# Nanobody design against [ribosomal protein bS18]-alanine N-acetyltransferase

The target is [ribosomal protein bS18]-alanine N-acetyltransferase from Pseudomonadota.

Target sequence: MTEADLDAVLKIEYAAFSHPWTRGIFQDALKSYECWLMFEGGQQVGHGVIQVILDEAHLLNITVKPQNQGRGLGLRLLEYLMTRARERRALECFLEVRASNGAAYRLYERYGFNEVGRRRDYYPTAGGREDALVMVCTLLD

Starting nanobody, numbered sequentially along the chain: QVQLVESGGGLVQAGGSLRLSCAASGFEYGPIVIAWYRQAPGKEREWVAAIFIYSGSLKYADSVKGRFTISRDNAKNTVYLQMNSLKPEDTAVYYCYVSTLLSYWGQGTQVTVSA

In silico complex, binder last:
């Protein structure tokens, strides 16, 4: 992912979330984190952002175009991002997911993530805020 | 506007102690990693100590284990580095680092340890 990709990335991001990442957040991520595009049949279908600091990885964003959801693409993108974390020598990967996002939670659980915490009132909603669930996956062999 | 302001640096004799502070303000998102890094003249910037928020882990570089302690006061949004048993090789500019969705660096504070 580069700066030139951000218009297409934001189009997918805005279509997928009610509270999408801004252009500024993606611009900072490009300077600091690994940012990946996912293509299927020459079509951009998603993106992901992963941070690795020392031996700990954080999955910050994983997004599949709404029209392409439900086809196993989320799992394939997640698998790639976890491969990147292992190549960067991370021992564990953490993420946060909205308490209301059961589909993402099941995807992470199916991959091997386990819930280990909760951050109260972390995510904005239309009427206030909701909790984040904190999940972890061990990346050792 | 996000601001990280370090303080507490200075000149100290070997064996002495200093406490660095990093006052943090203006964050829209919760922290994921809070750390101190340092850069000695002619060397690369290196990490010193970190707090990993999700795991709860405190991590230290081997060169400072047992001498330095990282801590955090959430009520004051302030991060500390307590440096004990200081050595001349600890001489460096010390930087506060905070990661949220965005990464932030302080301007640095000089620590000089005389023999």
């Amino acid at each position: 992912m580069t700066e030139a990709d951000l218009d297409a990335v934001l189009k997918i991001e805005y279509a997928a979330f009610s509270h999408p990442w801004t252009r500024g957040i993606f611009q900072d991520a490009l300077k600091s984190y690994e940012c990946w595009l996912m293509f299927e049949g020459g079509q951009q279908v998603g993106h992901g952002v992963i941070q690795v600091i020392l031996d700990e990885a954080h999955l910050l964003n994983i997004t599949v175009k709404p029209q392409n959801q439900g086809r196993g693409l989320g799992l394939r993108l997640l698998e790639y991002l976890m491969t990147r974390a292992r190549e960067r020598r991370a021992l564990e990967c953490f993420l946060e997911v909205r308490a209301s996002n059961g589909a993402a939670y099941r995807l992470y659980e199916r991959y091997g993530f386990n819930e280990v915490g909760r951050r109260r009132d972390y995510y904005p909603t239309a009427g206030g805020r909701e909790d984040a669930l904190v999940m972890v996956c061990t990346l050792l062999d | 506007q996000v601001q990280l302001v370090e303080s507490g640096g200075g000149l100290v004799q070997a064996g002495g102690s200093l406490r660095l502070s990093c006052a943090a303000s203006g964050f829209e998102y919760g922290p994921i990693v809070i750390a101190w890094y340092r850069q000695a003249p002619g060397k690369e910037r290196e990490w010193v100590a970190a707090i990993f928020i999700y795991s709860g882990s405190l991590k230290y570089a081997d060169s400072v284990k047992g001498r330095f302690t990282i801590s955090r006061d959430n009520a004051k949004n302030t991060v500390y580095l307590q440096m004990n048993s200081l050595k001349p090789e600890d001489t460096a500019v010390y930087y506060c680092y905070v990661s949220t969705l965005l990464s932030y660096w302080g301007q640095g504070t000089q620590v000089t340890v005389s023999a």

All structures and binding changes here are computational predictions, not measurements.

## CDR2 and CDR3 contacts

The first step makes S55->R in the binder's CDR2, where serine hydrogen-bonds to target E56 and rests against F94. Of the two, the starting sequence and the variant, the better predicted binder is the variant, which becomes the parent sequence. Arginine keeps the F94 contact and forms a salt bridge with target E92. Its charge may suit this acidic area, though CDR3 also loses hydrogen bonds and the cause of the gain is uncertain.

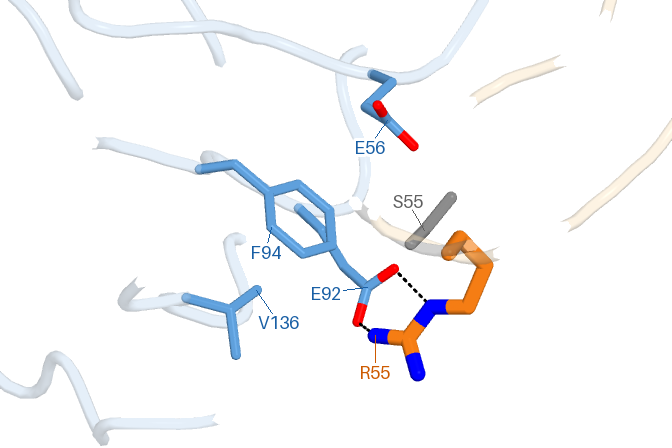
S55->R, with the old side chain gray, the new one orange, and target E56, E92 and F94 blue. The close-ups each come from a single predicted structure, whose polar contacts are dashed; the text counts only contacts that most of the models share.

L101->G removes a CDR3 side chain that lies against target W21 and I25. Predicted binding is weaker than that of the parent sequence. Glycine keeps the backbone hydrogen bond to target Y33, so the lost hydrophobic packing is the likely cause.

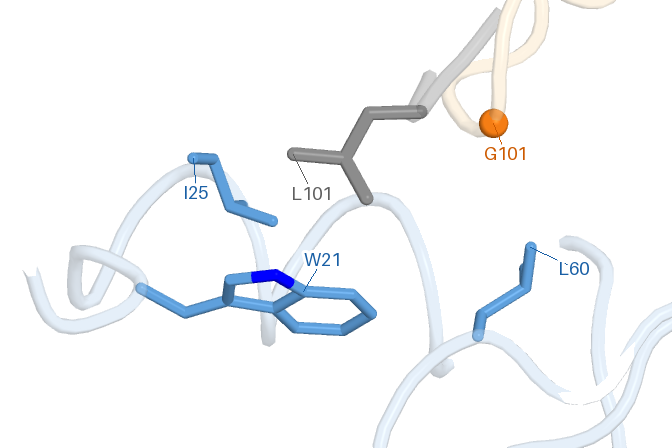
L101->G beside target W21 and I25.

F52->D and R55->L come together in CDR2, replacing a ring that covers target I53, L54 and E56 and the arginine paired with target E92. This variant is expected to bind far less tightly than the parent sequence. It cannot be placed reliably on the target, so its contacts are unknown. Aspartate probably fits poorly beside hydrophobic and acidic residues, but neither mutation is isolated.

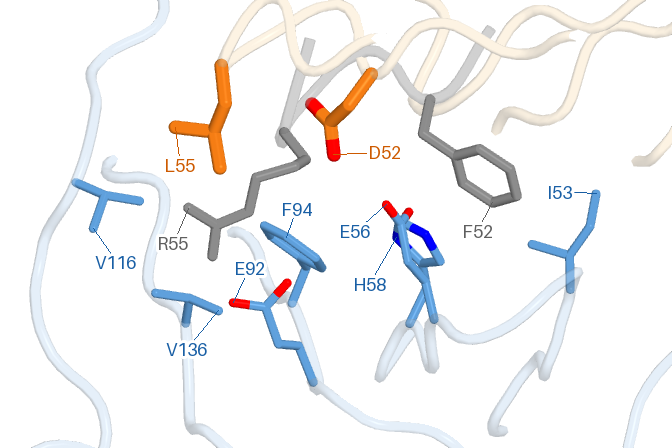
F52->D and R55->L near target I53, E56, E92 and F94.

The next step pairs T100->I with L101->F. The threonine only grazes target Y33, while the leucine sits on target W21 and I25. Between this variant and the parent sequence, the prediction favors neither, and the parent stays. Phenylalanine keeps the leucine's contacts and isoleucine just brushes target Y122, suggesting that another large hydrophobe can serve at binder position 101.

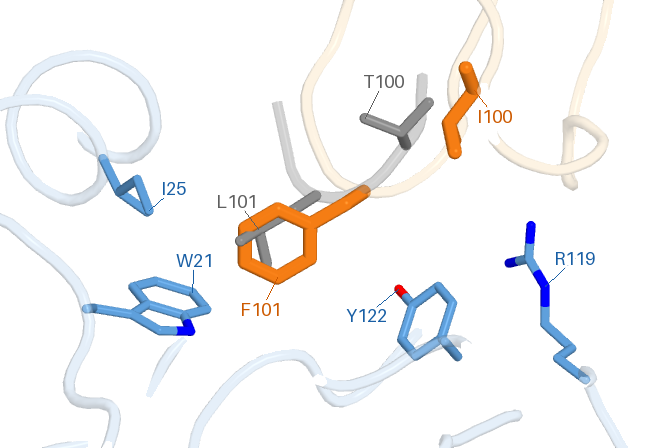
T100->I and L101->F with target W21, I25 and Y122.

## CDR3 and the surface around target Y33

S99->Y replaces a small binder residue that hydrogen-bonds to target Q51. The variant's computed binding is weaker than the parent's. Tyrosine contacts target Y33, I53, H58 and L60, but binder L101 loses its hold on target I25 and Y33. The ring seems to gain its contacts by displacing a useful neighbor.

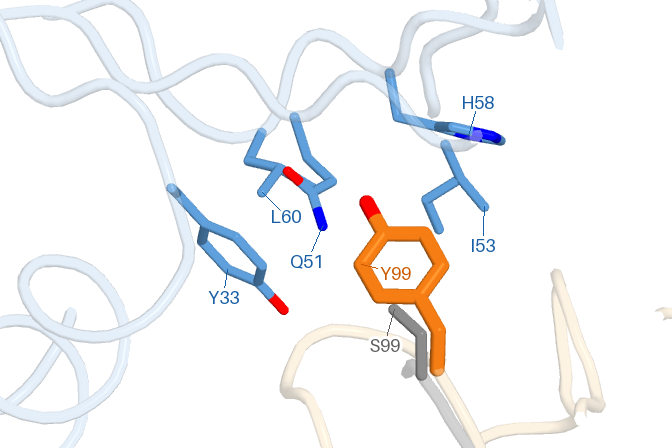
S99->Y among target Y33, Q51, I53, H58 and L60.

L102->F enlarges a side chain resting on target I25 and D28, both in helical structure. By prediction, the variant may well bind less tightly than the parent sequence. Phenylalanine touches the same residues, so the contacts do not explain the decline.

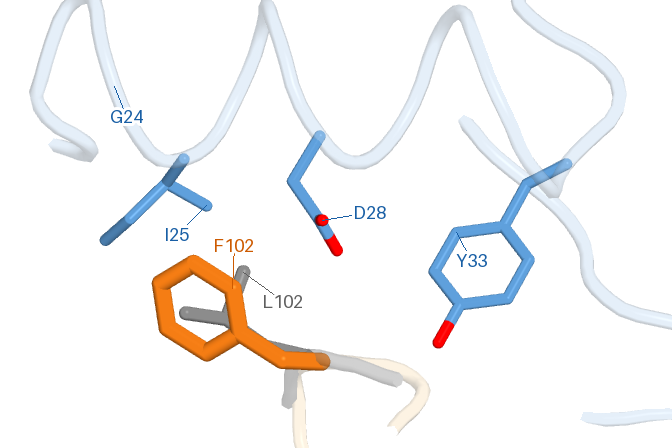
L102->F beside target I25 and D28.

S103->Q lengthens a residue whose backbone and side chain hydrogen-bond to target Y33. Neither variant nor parent is the better predicted binder, so serine stays. Glutamine lies against Y33 and hydrogen-bonds to target D28 and S32, while binder S99 gains a hydrogen bond to Y33 and binder L101 loses its own. These exchanges plausibly cancel.

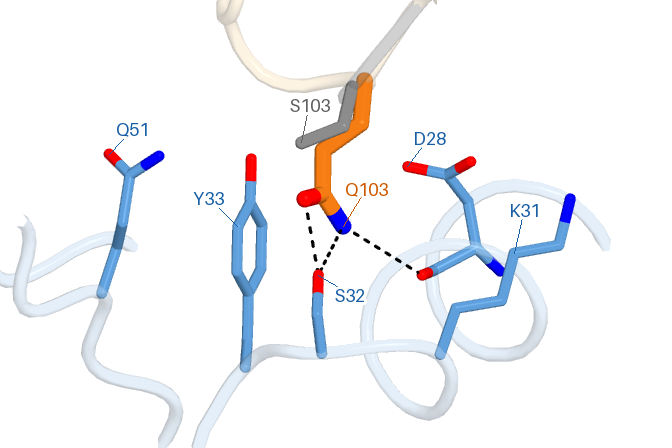
S103->Q with target D28, S32 and Y33.

S103->F puts an aromatic ring in place of the same hydrogen-bonding serine. Modelled binding is weaker than that of the parent sequence. The ring leans on target D28 and Y33, and binder positions 101 and 103 no longer hydrogen-bond to Y33. Unlike glutamine, it brings no replacement hydrogen bonds, which may account for the difference.

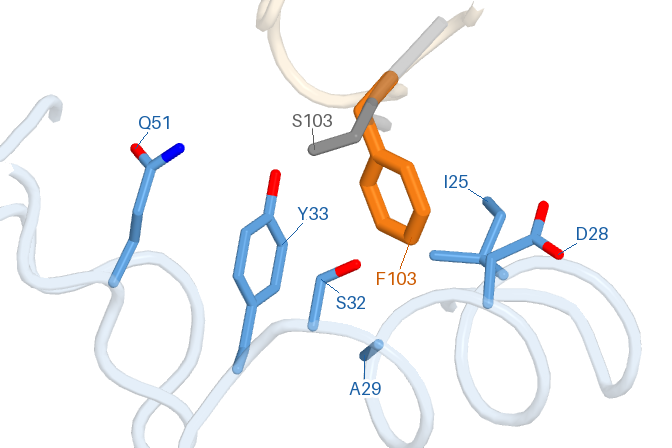
S103->F near target D28, S32 and Y33.

L101->D introduces a charge where leucine covers target W21 and I25. The variant is expected to bind much less tightly than the parent sequence. Aspartate makes no lasting contact, losing even the backbone hydrogen bond that glycine retains. A carboxylate is probably too costly to strip of water against this nonpolar patch.

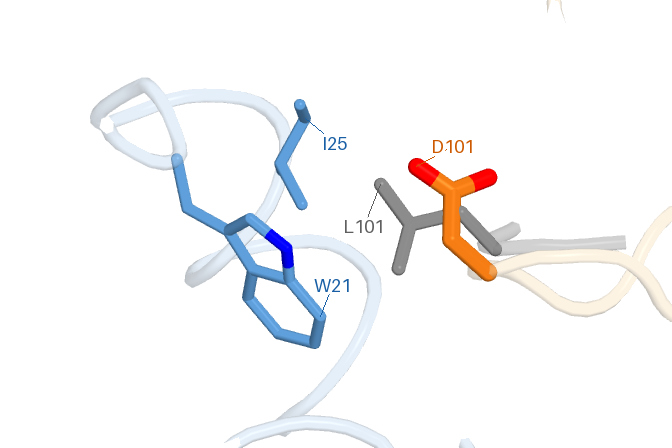
L101->D beside target W21 and I25.

## CDR2 and the target's strands

Y54->G removes a binder ring that touches target H58, F94, E96 and V134 and hydrogen-bonds to E96. Of the two sequences, the parent is by far the better predicted binder. Glycine scarcely reaches F94 and V134, which likely leaves this stretch of the target's strands uncovered.

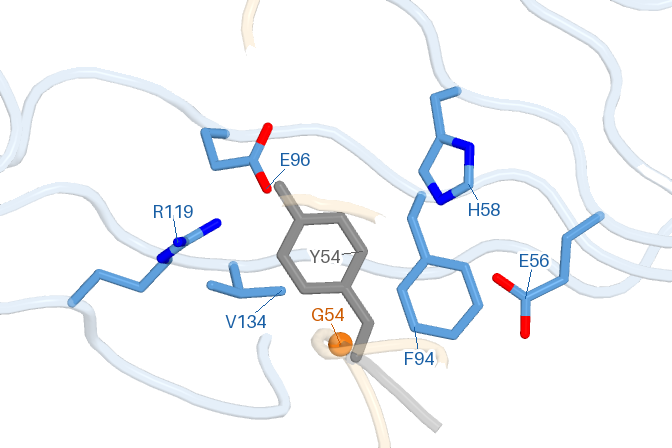
Y54->G over target H58, F94, E96 and V134.

K59->N replaces the binder lysine that forms a salt bridge with target D55. Predicted binding is on par with that of the parent sequence, and the mutation is not kept. Asparagine has no persistent contact, but binder R55 now pairs with D55 and may compensate.

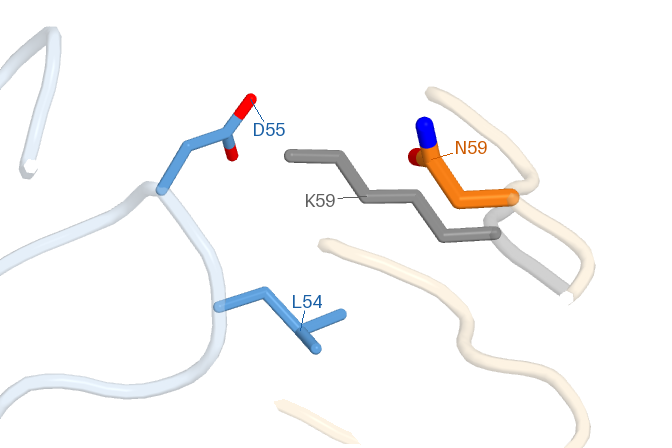
K59->N near target L54 and D55.

F52->N exchanges the ring lying on target I53, L54 and E56 for a small amide. Taken alone, this mutation is predicted to weaken binding greatly relative to the parent sequence. Asparagine touches and hydrogen-bonds to E56 but gives up I53 and L54. A polar contact apparently cannot replace that hydrophobic cover.

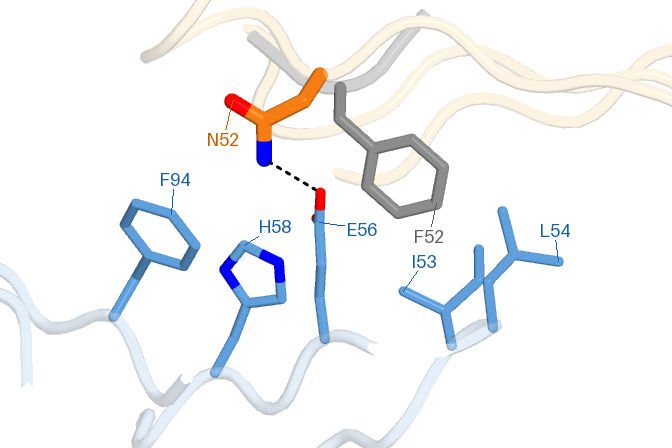
F52->N with target I53, L54 and E56.

## Across the CDR loops

This step combines Y54->L, at the tyrosine on target H58, F94, E96 and V134, with L102->I, at the leucine on target I25 and D28. The better predicted binder is the variant, and both mutations enter the parent sequence. Binder L54 contacts target F94, E96, R119 and V134 without tyrosine's hydrogen bond, while I102 keeps the same partners. A closer fit at either site could be responsible, and this step alone cannot separate them.

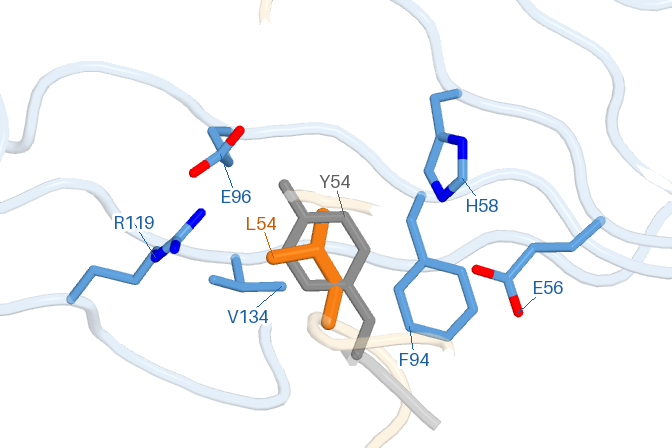
Y54->L over target F94, E96, R119 and V134.

S103->V again replaces the serine hydrogen-bonded to target Y33. Computed binding matches that of the new parent sequence, which stands. Valine nestles against target S32 and Y33, and its backbone bonds to target D28. As with glutamine, new contacts may offset the hydrogen bonds to Y33 lost here and at binder L101.

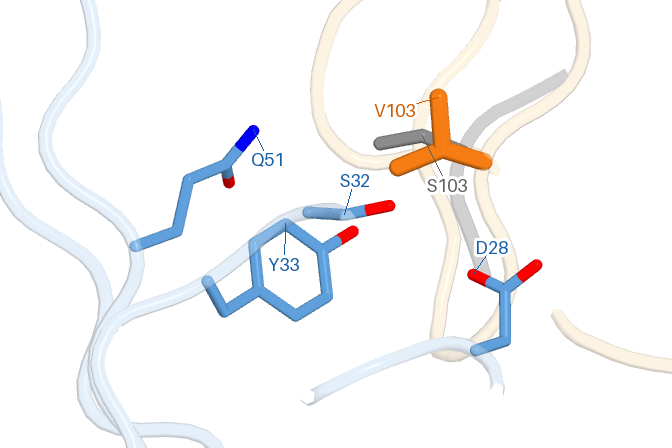
S103->V with target D28, S32 and Y33.

I32->T and T100->W alter a CDR1 isoleucine resting on target H58 and a CDR3 threonine that skims target Y33 and L60. The variant is expected to bind far less tightly than the parent sequence. Binder T32 makes only glancing contacts, W100 finds no stable partner, and L101 loses its hydrogen bond to target Y33. Lost packing, a loop disturbed by tryptophan's bulk, or both could be the cause.

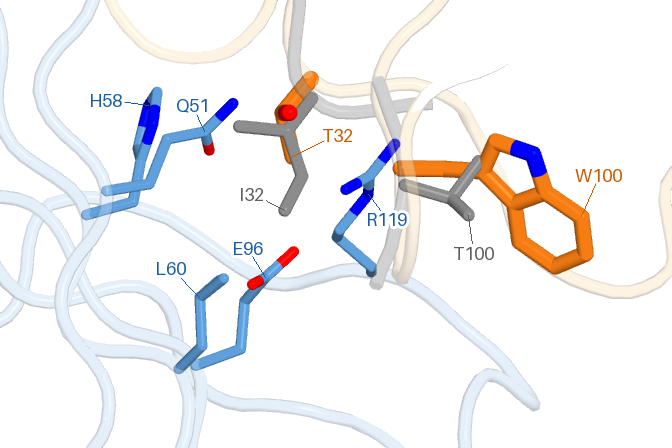
I32->T and T100->W near target Q51, H58, L60, E96 and R119.

L54->Y restores the binder's original tyrosine where leucine meets target F94, E96, R119 and V134. Neither sequence is predicted to bind better, so leucine remains. Tyrosine regains target H58 and the hydrogen bond to E96, suggesting that bulk matters more here than that bond. The tie also points to L102->I as the likelier source of the earlier paired gain.

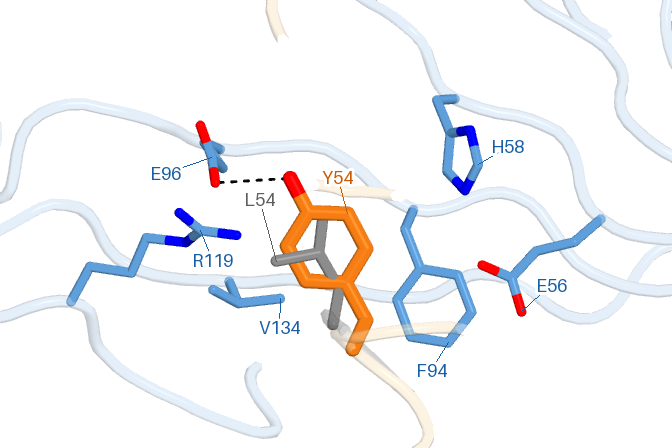
L54->Y over target H58, F94, E96 and V134.

## CDR2 and the target loop at L54 and D55

A50->I enlarges a binder alanine that has no consistent contact with the target. Predicted binding is stronger than that of the parent sequence, and the mutation is carried forward. Isoleucine reaches target L54, and binder K59 now settles against it too. The larger side chain probably fills a gap around this leucine, which binder W47 and F52 already touch.

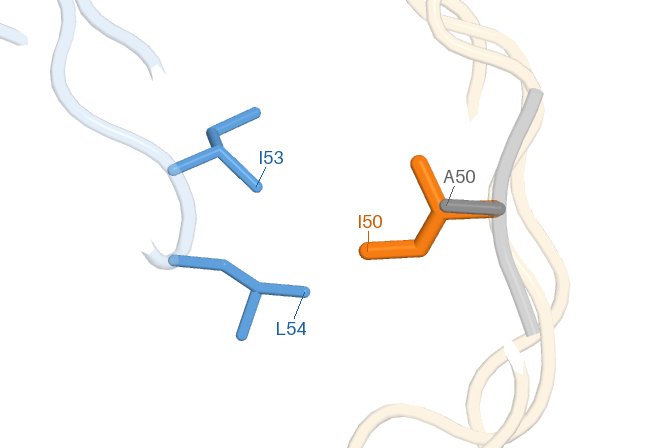
A50->I beside target I53 and L54.

R55->S reverts the arginine, which now forms salt bridges with target D55, E56 and E92 and lies against E56 and F94. By prediction, the variant may well bind as tightly as the parent sequence, so arginine stays. Serine hydrogen-bonds to E56 and keeps F94, while binder Y29 reaches target I25 and binder F52 reaches target H58. Arginine's earlier advantage thus seems to depend on the surrounding sequence.

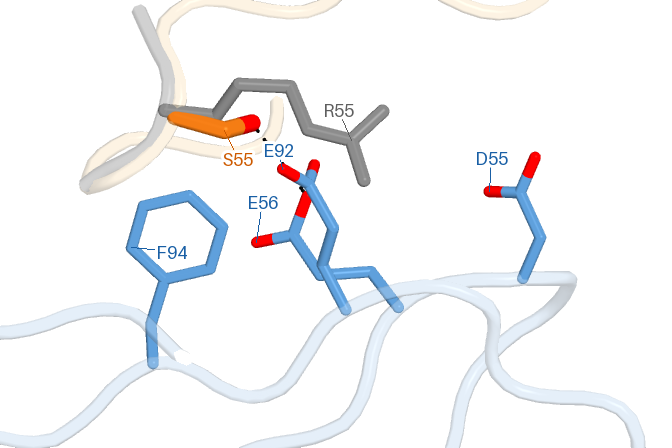
R55->S with target D55, E56, E92 and F94.

## The whole interface

The best design carries A50->I, Y54->L, S55->R and L102->I. It is predicted to bind far better than the starting nanobody, with a confidently modelled interface.

Final sequence: QVQLVESGGGLVQAGGSLRLSCAASGFEYGPIVIAWYRQAPGKEREWVAIIFILRGSLKYADSVKGRFTISRDNAKNTVYLQMNSLKPEDTAVYYCYVSTLISYWGQGTQVTVSA

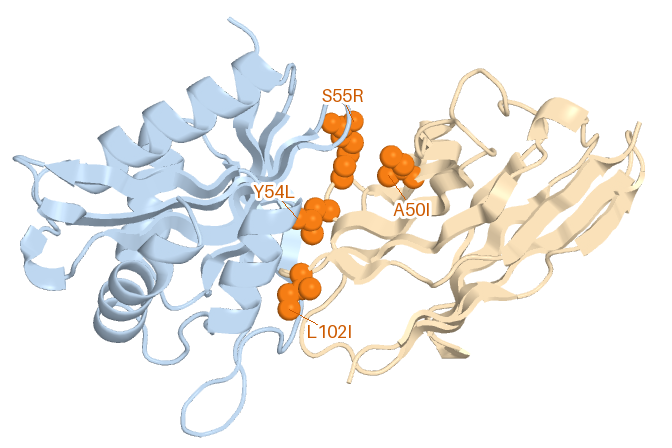
The final complex, with the target pale blue, the binder pale orange and the mutated side chains as orange spheres.

The predictions favor hydrophobic cover of the target's nonpolar patches. Binder F52 and I50, supported by V33, W47 and Y97, surround target I53 and L54. Binder position 54 needs a substantial side chain, leucine or tyrosine, over target F94 and V134. Position 101 needs a large hydrophobe such as leucine against target W21 and I25, and isoleucine appears the best of those tried at neighboring position 102.

The binder's polar positions are more forgiving. Arginine or serine serves at 55 in the final sequence, and the salt bridge from 59 appears dispensable with R55 present. Position 103 accepts serine, glutamine or valine, each retaining some hydrogen bonding to the target.

The predictions disfavor glycine at binder positions 54 and 101, aspartate at 101, a small polar residue at 52, and the aromatic rings tried at 99, 102 and 103. The combination of I32->T and T100->W is also best avoided.